User: The target is an Hpt domain-containing protein from a Calditrichota bacterium.

Target sequence: MEIQSILDREELFERLDNDYELLQELIEMFLEDYPSLVSEIESAVASKNSENLKIAAHTLKGSVGNFCAQGAFDAAFVLEQCGSKNDFSQIDVQLVQLRREMEQVETALKALAEEL

Starting nanobody: EVQLLESGGGLVQAGDSLRLSCAASGRSTNFAANGWFRQAPGKEREFVAAILRSGRFTYYADSVKGRFTISRDNAKNTVYLQMNSLKPEDTAIYYCAAMKYPNLEGLGSPGSYDYWGQGTQVTVSS

Folding the sequences together gives this model.
């Protein structure tokens, strides 16, 4: 699997009007911040707090969407829906999927930042 | 638990300058962006300026470009709005706001900001 398939780089550069310095800053902020977002999701799952799960997952969905990372976006969206529906029946599977997607996004963004 | 506190407002004459300050306190103040908004009586809250975490990227409403400057002092956890060449149309309550995580498309949208100050009045007389 190529790093480019994790991020839609063509769409990402177009959305930022090829402002690579801004993209560098966005990557740096995301890499600093996303562990806290994931921790908020995990905490909401552990306490079965559907409202906090919905909010935290919605926020992560938007954050990974800024980088056109469709797989991570979809995984966060599923968790957001779990929160909206107060449905924790498959939550462990969905958390595993989210962690896998986030690891791939982190790797791809670090590689992209190095190219810039 | 995050608190934002504006200061520096007041009554001035057209052409004068003012500098507003927004001091942040609380457990987590490493915001992705800070913004200034304003609201005149009977009007909706409107975007004035925003600045990203590093201070390198700033954004302005067209009505204030060239007159207002947003900046930040990370050592003081404070964001500033330098307002020059003030006009009566700038009269409003000015609010500072903070965005915890980056949303560039939402920099001009009040709904995209997570934390808000109580506001400081700026009145510009002719």
């Amino acid at each position: 699997m190529e790093i480019q398939s994790i991020l839609d780089r063509e769409e990402l550069f177009e959305r930022l009007d090829n402002d690579y310095e801004l993209l560098q800053e966005l990557i740096e902020m995301f890499l600093e911040d996303y562990p806290s977002l994931v921790s908020e999701i995990e905490s909401a799952v552990a306490s079965k707090n559907s409202e906090n799960l919905k909010i935290a997952a919605h926020t992560l969905k938007g954050s990974v969407g800024n980088f056109c990372a469709q797989g991570a976006f979809d995984a966060a969206f599923v968790l957001e829906q779990c929160g909206s529906k107060n449905d924790f029946s498959q939550i462990d599977v969905q958390l595993v999927q989210l962690r896998r997607e986030m690891e791939q996004v982190e790797t791809a963004l670090k590689a992209l930042a190095e190219e810039l | 638990e995050v608190q934002l506190l504006e200061s520096g407002g007041g009554l001035v004459q057209a052409g004068d300058s003012l500098r507003l300050s927004c001091a942040a306190s609380g457990r987590s103040t490493n915001f992705a962006a800070n913004g200034w908004f304003r609201q005149a009586p009977g009007k909706e809250r409107e975007f004035v300026a925003a600045i990203l975490r590093s201070g390198r990227f700033t954004y302005y409403a067209d009505s204030v470009k060239g007159r207002f400057t947003i900046s930040r002092d990370n050592a003081k956890n404070t964001v500033y709005l330098q307002m020059n060449s003030l006009k009566p149309e700038d009269t409003a309550i000015y609010y500072c706001a903070a965005m915890k995580y980056p949303n560039l498309e939402g920099l001009g949208s009040p709904g995209s900001y997570d934390y808000w100050g109580q506001g400081t009045q700026v009145t510009v007389s002719s």

Advisor: All structures and outcomes here are computed predictions, untested by experiment.

User: Numbering each chain sequentially, what happens if the nanobody changes Thr29 to Ser and Leu107 to Ile?

Advisor: Neither Thr29 in CDR1 nor Leu107 in CDR3 steadily touches the target. Predicted binding is about the same, so the starting design remains the current lead. The replacements make no lasting contact either, which probably explains it.

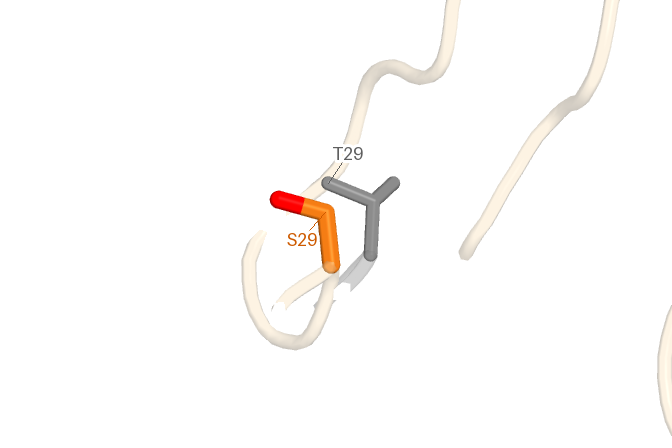
Thr29 to Ser, with the old side chain gray and the new orange; target residues, blue in other close-ups, are too distant to appear. Throughout, dashed lines are the polar contacts of just the one model drawn; the discussion ignores those that don't recur across predictions.

User: What about Phe57 to Tyr?

Advisor: Phe57, in CDR2, rests against target Glu21, Leu22 and Glu25. The mutant is predicted to bind more weakly. Tyrosine keeps those contacts and hydrogen-bonds to the Leu22 backbone, while binder Leu52 settles against Glu25, so the contacts do not explain the loss.

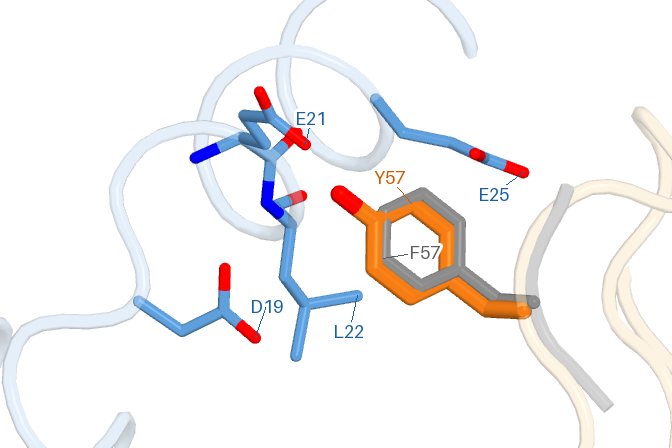
Phe57 to Tyr beside target Asp19, Glu21, Leu22 and Glu25.

User: And Ala32 to Ser together with Phe57 to Tyr?

Advisor: Ala32, in CDR1, only grazes target Met29, while Phe57 covers the Glu21, Leu22 and Glu25 patch. The pair is expected to hurt. Ser32 stays marginal, and Tyr57 bonds to the Leu22 backbone but leaves Glu21. Given its result alone, tyrosine is the likelier cause.

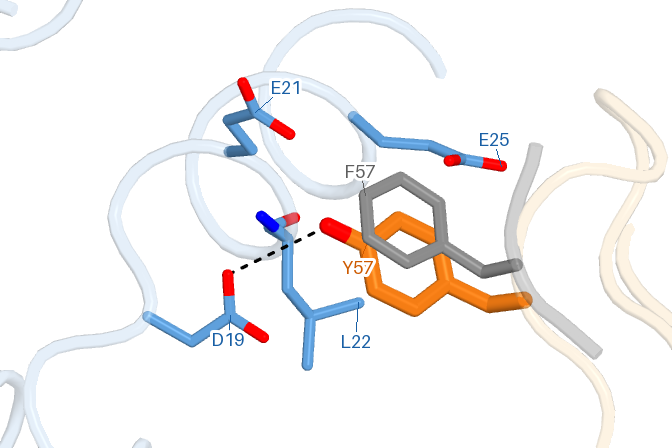
Phe57 to Tyr in this double mutant, near target Glu21, Leu22 and Glu25.

User: How about Phe57 to Met with Tyr59 to Val?

Advisor: Beside Phe57's patch, Tyr59 of CDR2 brushes target Leu22. Predicted binding is much weaker. Met57 touches Leu22 and makes a backbone hydrogen bond to Glu25 but loses Glu21, and Val59 has no steady contact. Removing two rings may leave this surface poorly covered.

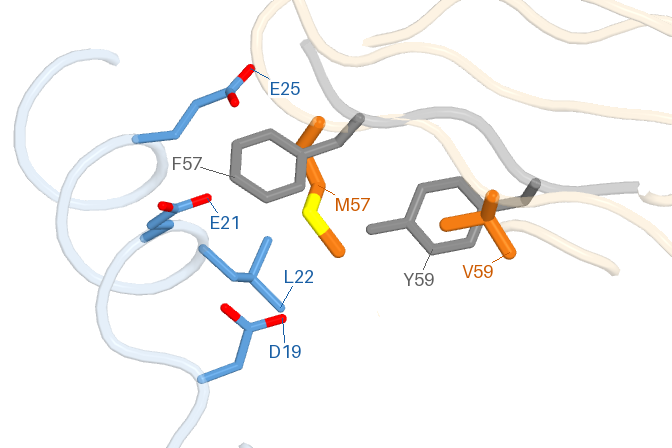
Phe57 to Met and Tyr59 to Val near target Glu21, Leu22 and Glu25.

User: What do Leu52 to Ile and Ser54 to Leu do?

Advisor: In CDR2, Leu52 skims target Leu22 and Glu25, and Ser54 hydrogen-bonds to Glu25 through both backbone and side chain. This mutant is expected to be a far weaker binder. Ile52 presses on target Glu25 and Met29, while Leu54 lies against Glu25 with only the backbone bond left. Trading a hydroxyl for hydrocarbon beside a carboxylate is plausibly costly, though neither substitution is isolated.

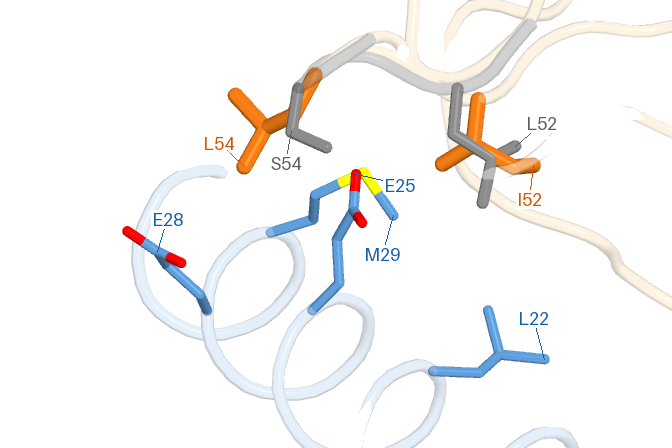
Ser54 to Leu and Leu52 to Ile with target Leu22, Glu25, Glu28 and Met29.

User: What about Pro102 to Ala?

Advisor: Pro102, in CDR3, makes only glancing contact with target Leu26, Met29, Asp33 and Asn66. The mutant is predicted to bind more tightly and becomes the current lead. The Ala102 backbone hydrogen-bonds to target Ser63 and Asn66, and binder Leu104 gains a backbone bond to Asn66 while leaving Leu22. Removing proline frees an amide hydrogen and probably lets the loop settle against these polar groups.

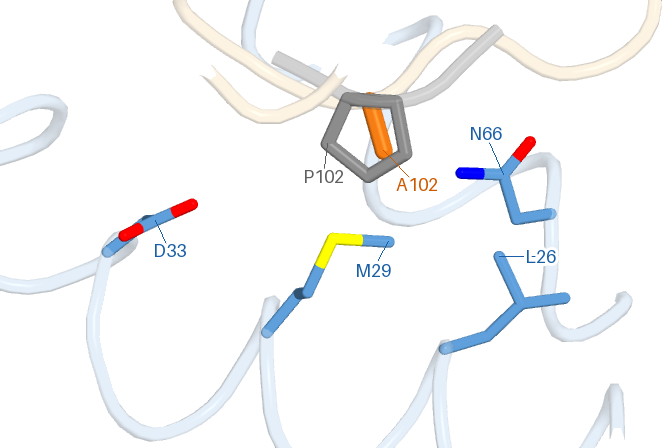
Pro102 to Ala among target Leu26, Met29, Asp33 and Asn66.

User: With Ala102 in place, what does Leu104 to Ser do?

Advisor: Leu104, in CDR3, leans on target Leu26 and bonds to Asn66 through its backbone. The substitution is expected to hurt. Ser104 touches target Gly62 instead, and binder Ala102 loses its Asn66 bond. The new contact apparently makes up for too little.

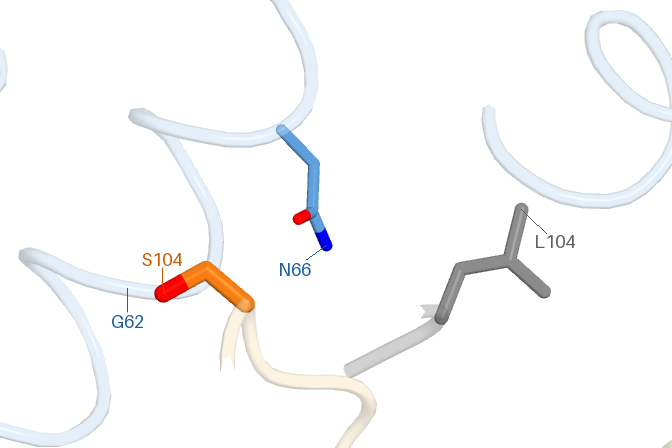
Leu104 to Ser near target Gly62 and Asn66, with the old binder laid onto the new pose.

User: And Leu104 to Glu?

Advisor: This replaces the same leucine at target Leu26 and Asn66, and the mutant is predicted to bind far worse. Glu104 sits against target Leu22 and Leu26 without the Asn66 bond. Placing a charge against two leucines is the likely penalty.

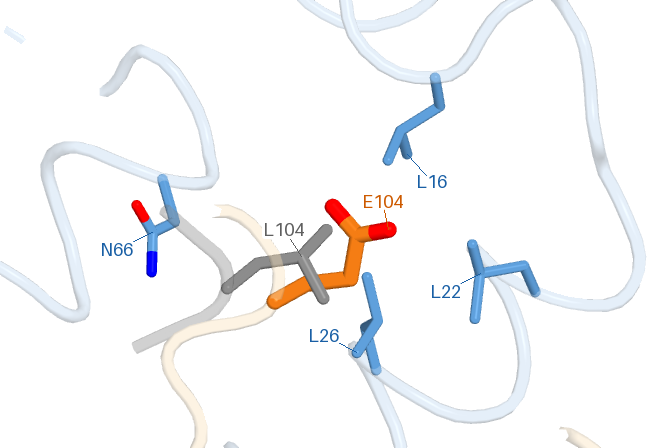
Leu104 to Glu beside target Leu16, Leu22, Leu26 and Asn66.

User: What about Phe57 to Tyr with Tyr101 to Asp?

Advisor: Phe57 occupies its patch around target Leu22. Tyr101, in CDR3, contacts target Asp33, Leu37, Glu40 and Thr59, hydrogen-bonding to Glu40. Predicted binding is much weaker. Asp101 keeps Leu37 and Thr59 but loses Glu40 and brings negative charge near Asp33. Tyr57 adds hydrogen bonds to target Asp19 and the Leu22 backbone. Repulsion probably compounds the earlier cost of Tyr57.

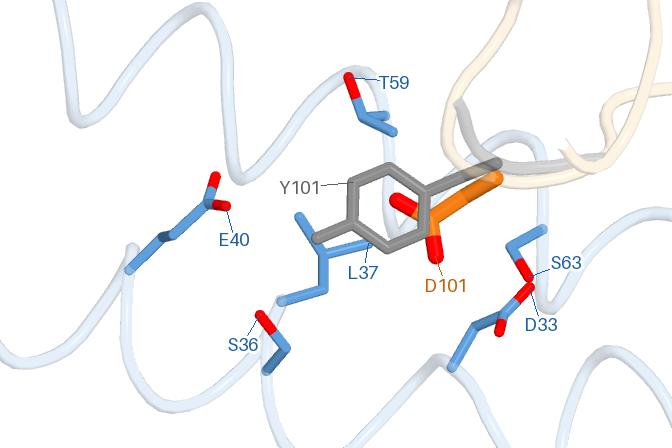
Tyr101 to Asp near target Asp33, Leu37, Glu40 and Thr59.

User: How does Phe57 to Leu fare?

Advisor: The original ring lies on target Glu21, Leu22 and Glu25. This mutant is expected to be a weaker binder. Leucine reaches the same residues, binder Leu52 and Arg53 gain contact with Glu25, and binder Leu104 regains Leu22. Those contacts offer no explanation, though a flat side chain may fit better.

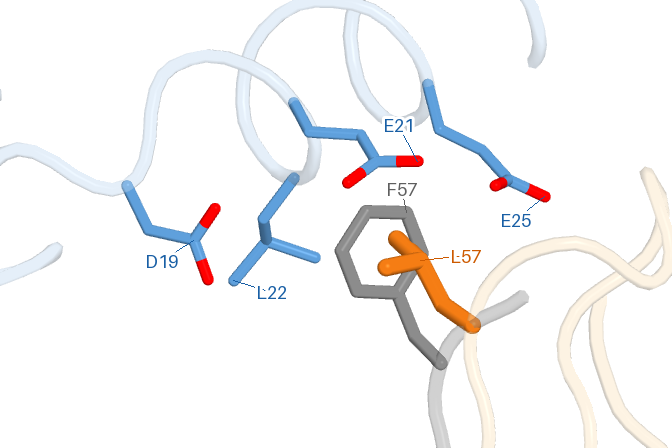
Phe57 to Leu against target Glu21, Leu22 and Glu25.

User: What about Met99 to Ala and Ala102 to Leu?

Advisor: Met99, in CDR3, has no stable target contact, while Ala102 bonds to target Ser63 and Asn66. Predicted binding is essentially unchanged, and the current lead stays. Leu102 keeps only the backbone bond to Asn66, suggesting that the backbone matters more here than side-chain size.

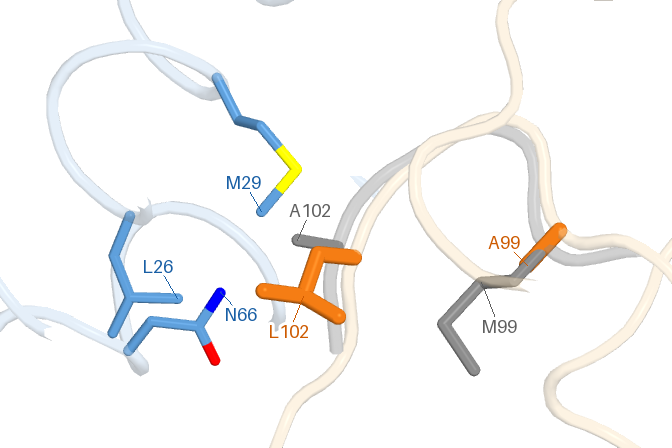
Ala102 to Leu and Met99 to Ala with target Leu26, Met29 and Asn66.

User: And Phe57 to Asn with Leu104 to Asn?

Advisor: Phe57 meets target Glu21, Leu22 and Glu25, and Leu104 meets Leu26 and Asn66. The mutant is predicted to bind about as well, and is not carried forward. Asn57 hydrogen-bonds to Glu25 and the Glu21 backbone. Asn104 nestles against target Gly62, Gly65 and Asn66, bonding backbone to backbone with Gly62. Binder Ala32, Leu52 and Arg53 gain contacts, while Ala102 loses its Asn66 bond. New polar interactions may offset the lost hydrophobic ones.

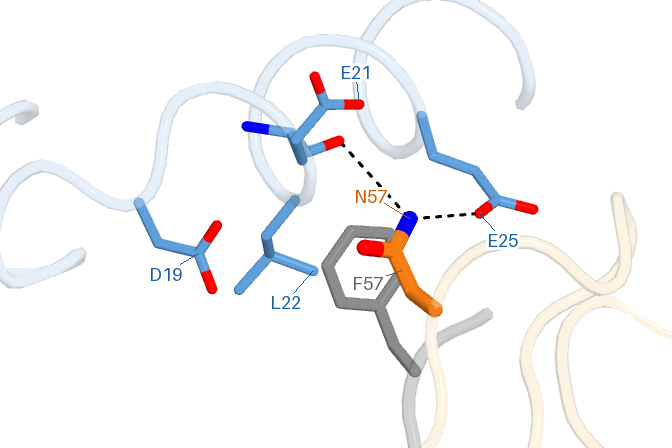
Phe57 to Asn beside target Glu21, Leu22 and Glu25.

User: What happens with Phe57 to His and Tyr101 to Val?

Advisor: Phe57 covers that same patch, and Tyr101 spans target Asp33, Leu37, Glu40 and Thr59. The pair is expected to make little difference, so the current lead holds. Val101 retains only Leu37 and Thr59. His57 keeps the patch and hydrogen-bonds to target Glu25 and the Leu22 backbone, with binder Leu52 and Arg53 also engaging Glu25. Gains there could mask a loss at 101.

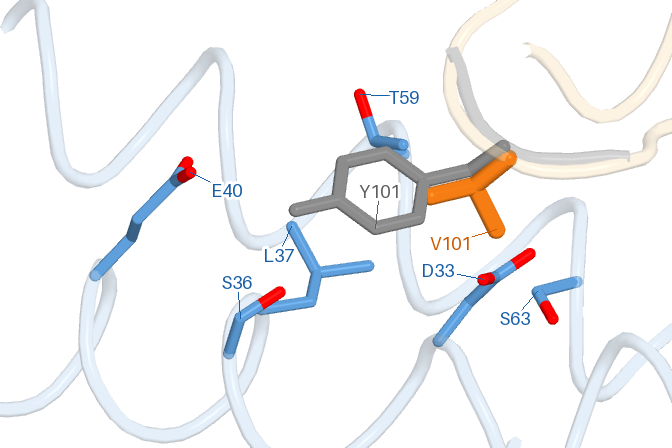
Tyr101 to Val near target Asp33, Leu37, Glu40 and Thr59.

User: How about Tyr101 to Gln with Glu105 to Pro?

Advisor: Tyr101 has those same contacts, including its Glu40 bond, and Glu105 in CDR3 forms a salt bridge with target Arg15. The mutant is predicted to bind worse. Gln101 touches target Thr59 and bonds to Ser63, while Pro105 has no steady partner. Binder Lys100 also loses its salt bridge to Glu40, and Leu104 its bond to Asn66. The missing charge pairs probably contribute, though the two substitutions cannot be separated.

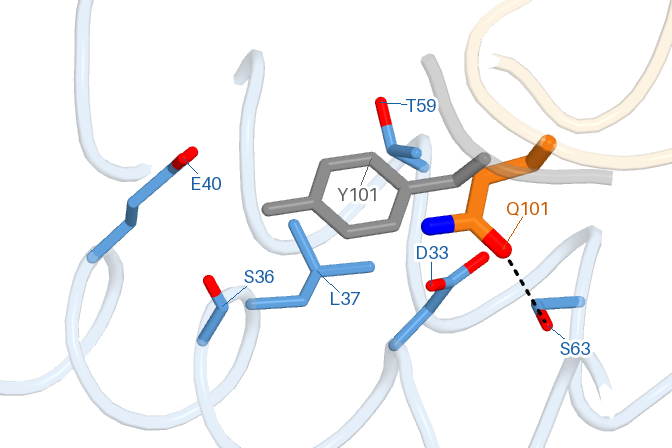
Tyr101 to Gln among target Leu37, Glu40, Thr59 and Ser63.

User: What about Ala102 to Pro with Ser109 to Ile?

Advisor: Ala102 bonds to target Ser63 and Asn66, whereas Ser109 in CDR3 makes no lasting contact. Predicted binding is weaker. Pro102 touches target Met29 and keeps a backbone bond to Asn66, but the Ser63 bond disappears, as does binder Leu104's bond to Asn66. Ile109 remains unengaged, making proline the likelier cause.

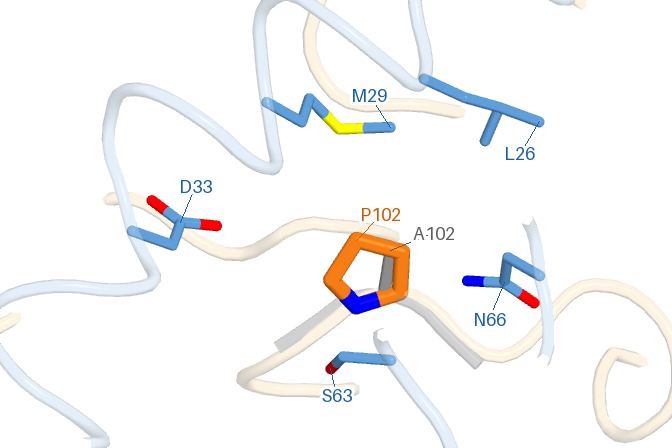
Ala102 to Pro near target Met29, Ser63 and Asn66.

User: And Lys100 to Arg with Ser112 to Glu?

Advisor: In CDR3, Lys100 forms a salt bridge with target Glu40, and Ser112 has no steady contact. This mutant is expected to be a stronger binder and becomes the current lead. Arg100 preserves the bridge, Glu112 rests against target His58 and hydrogen-bonds to it, and binder Asn103 now meets target Gly62. The wider interface may explain the gain, though neither substitution is tested alone.

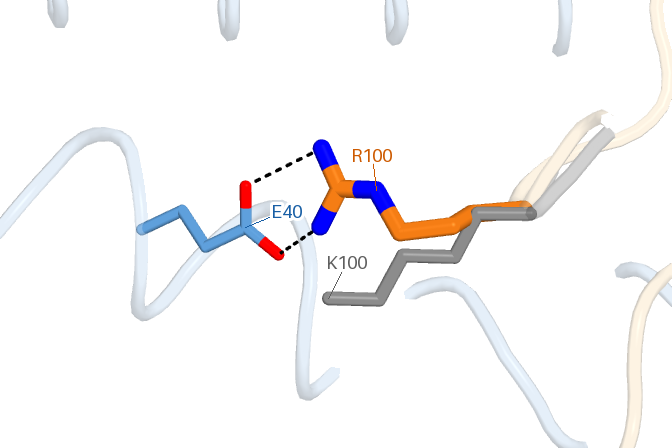
Lys100 to Arg beside target Glu40.

User: Which design is best overall?

Advisor: It carries Pro102 to Ala, Lys100 to Arg and Ser112 to Glu. It is predicted to bind far better than the start, with a confidently modelled interface.

Final nanobody: EVQLLESGGGLVQAGDSLRLSCAASGRSTNFAANGWFRQAPGKEREFVAAILRSGRFTYYADSVKGRFTISRDNAKNTVYLQMNSLKPEDTAIYYCAAMRYANLEGLGSPGEYDYWGQGTQVTVSS

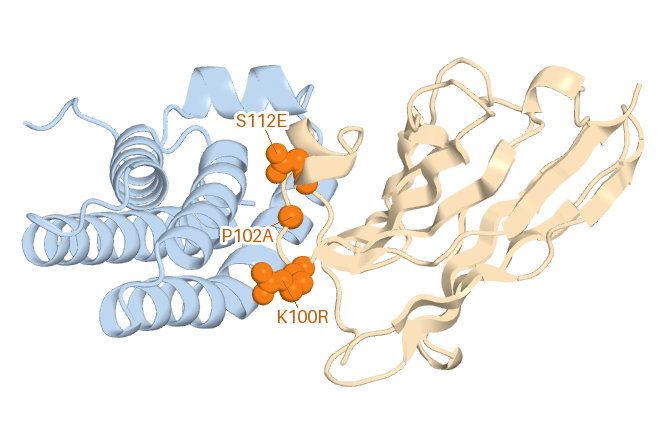
The final complex, with the target pale blue, the binder pale orange and the changed side chains as orange spheres.

User: What does this target want from a binder?

Advisor: The predictions favor an interface carried by CDR2 and CDR3, with complementary charges. Binder Arg53 pairs with target Glu32 and Asp33, Arg56 with Glu21, Arg100 with Glu40, and Glu105 with Arg15. They also favor binder Ser54 donating hydrogen bonds to Glu25, a non-proline residue at 102 bonding to Asn66, and, alongside Arg100, Glu112 reaching His58.

Binder Phe57, Tyr101 and Leu104 supply bulky cover for target Leu22, Leu37 and Leu26, respectively. Alternatives break even only in pairs where the side chain at 57 hydrogen-bonds to Glu25. The predictions argue against Tyr or Leu at 57, Ser or Glu at 104, Pro at 102 and, from paired substitutions only, Leu at 54 and Asp at 101.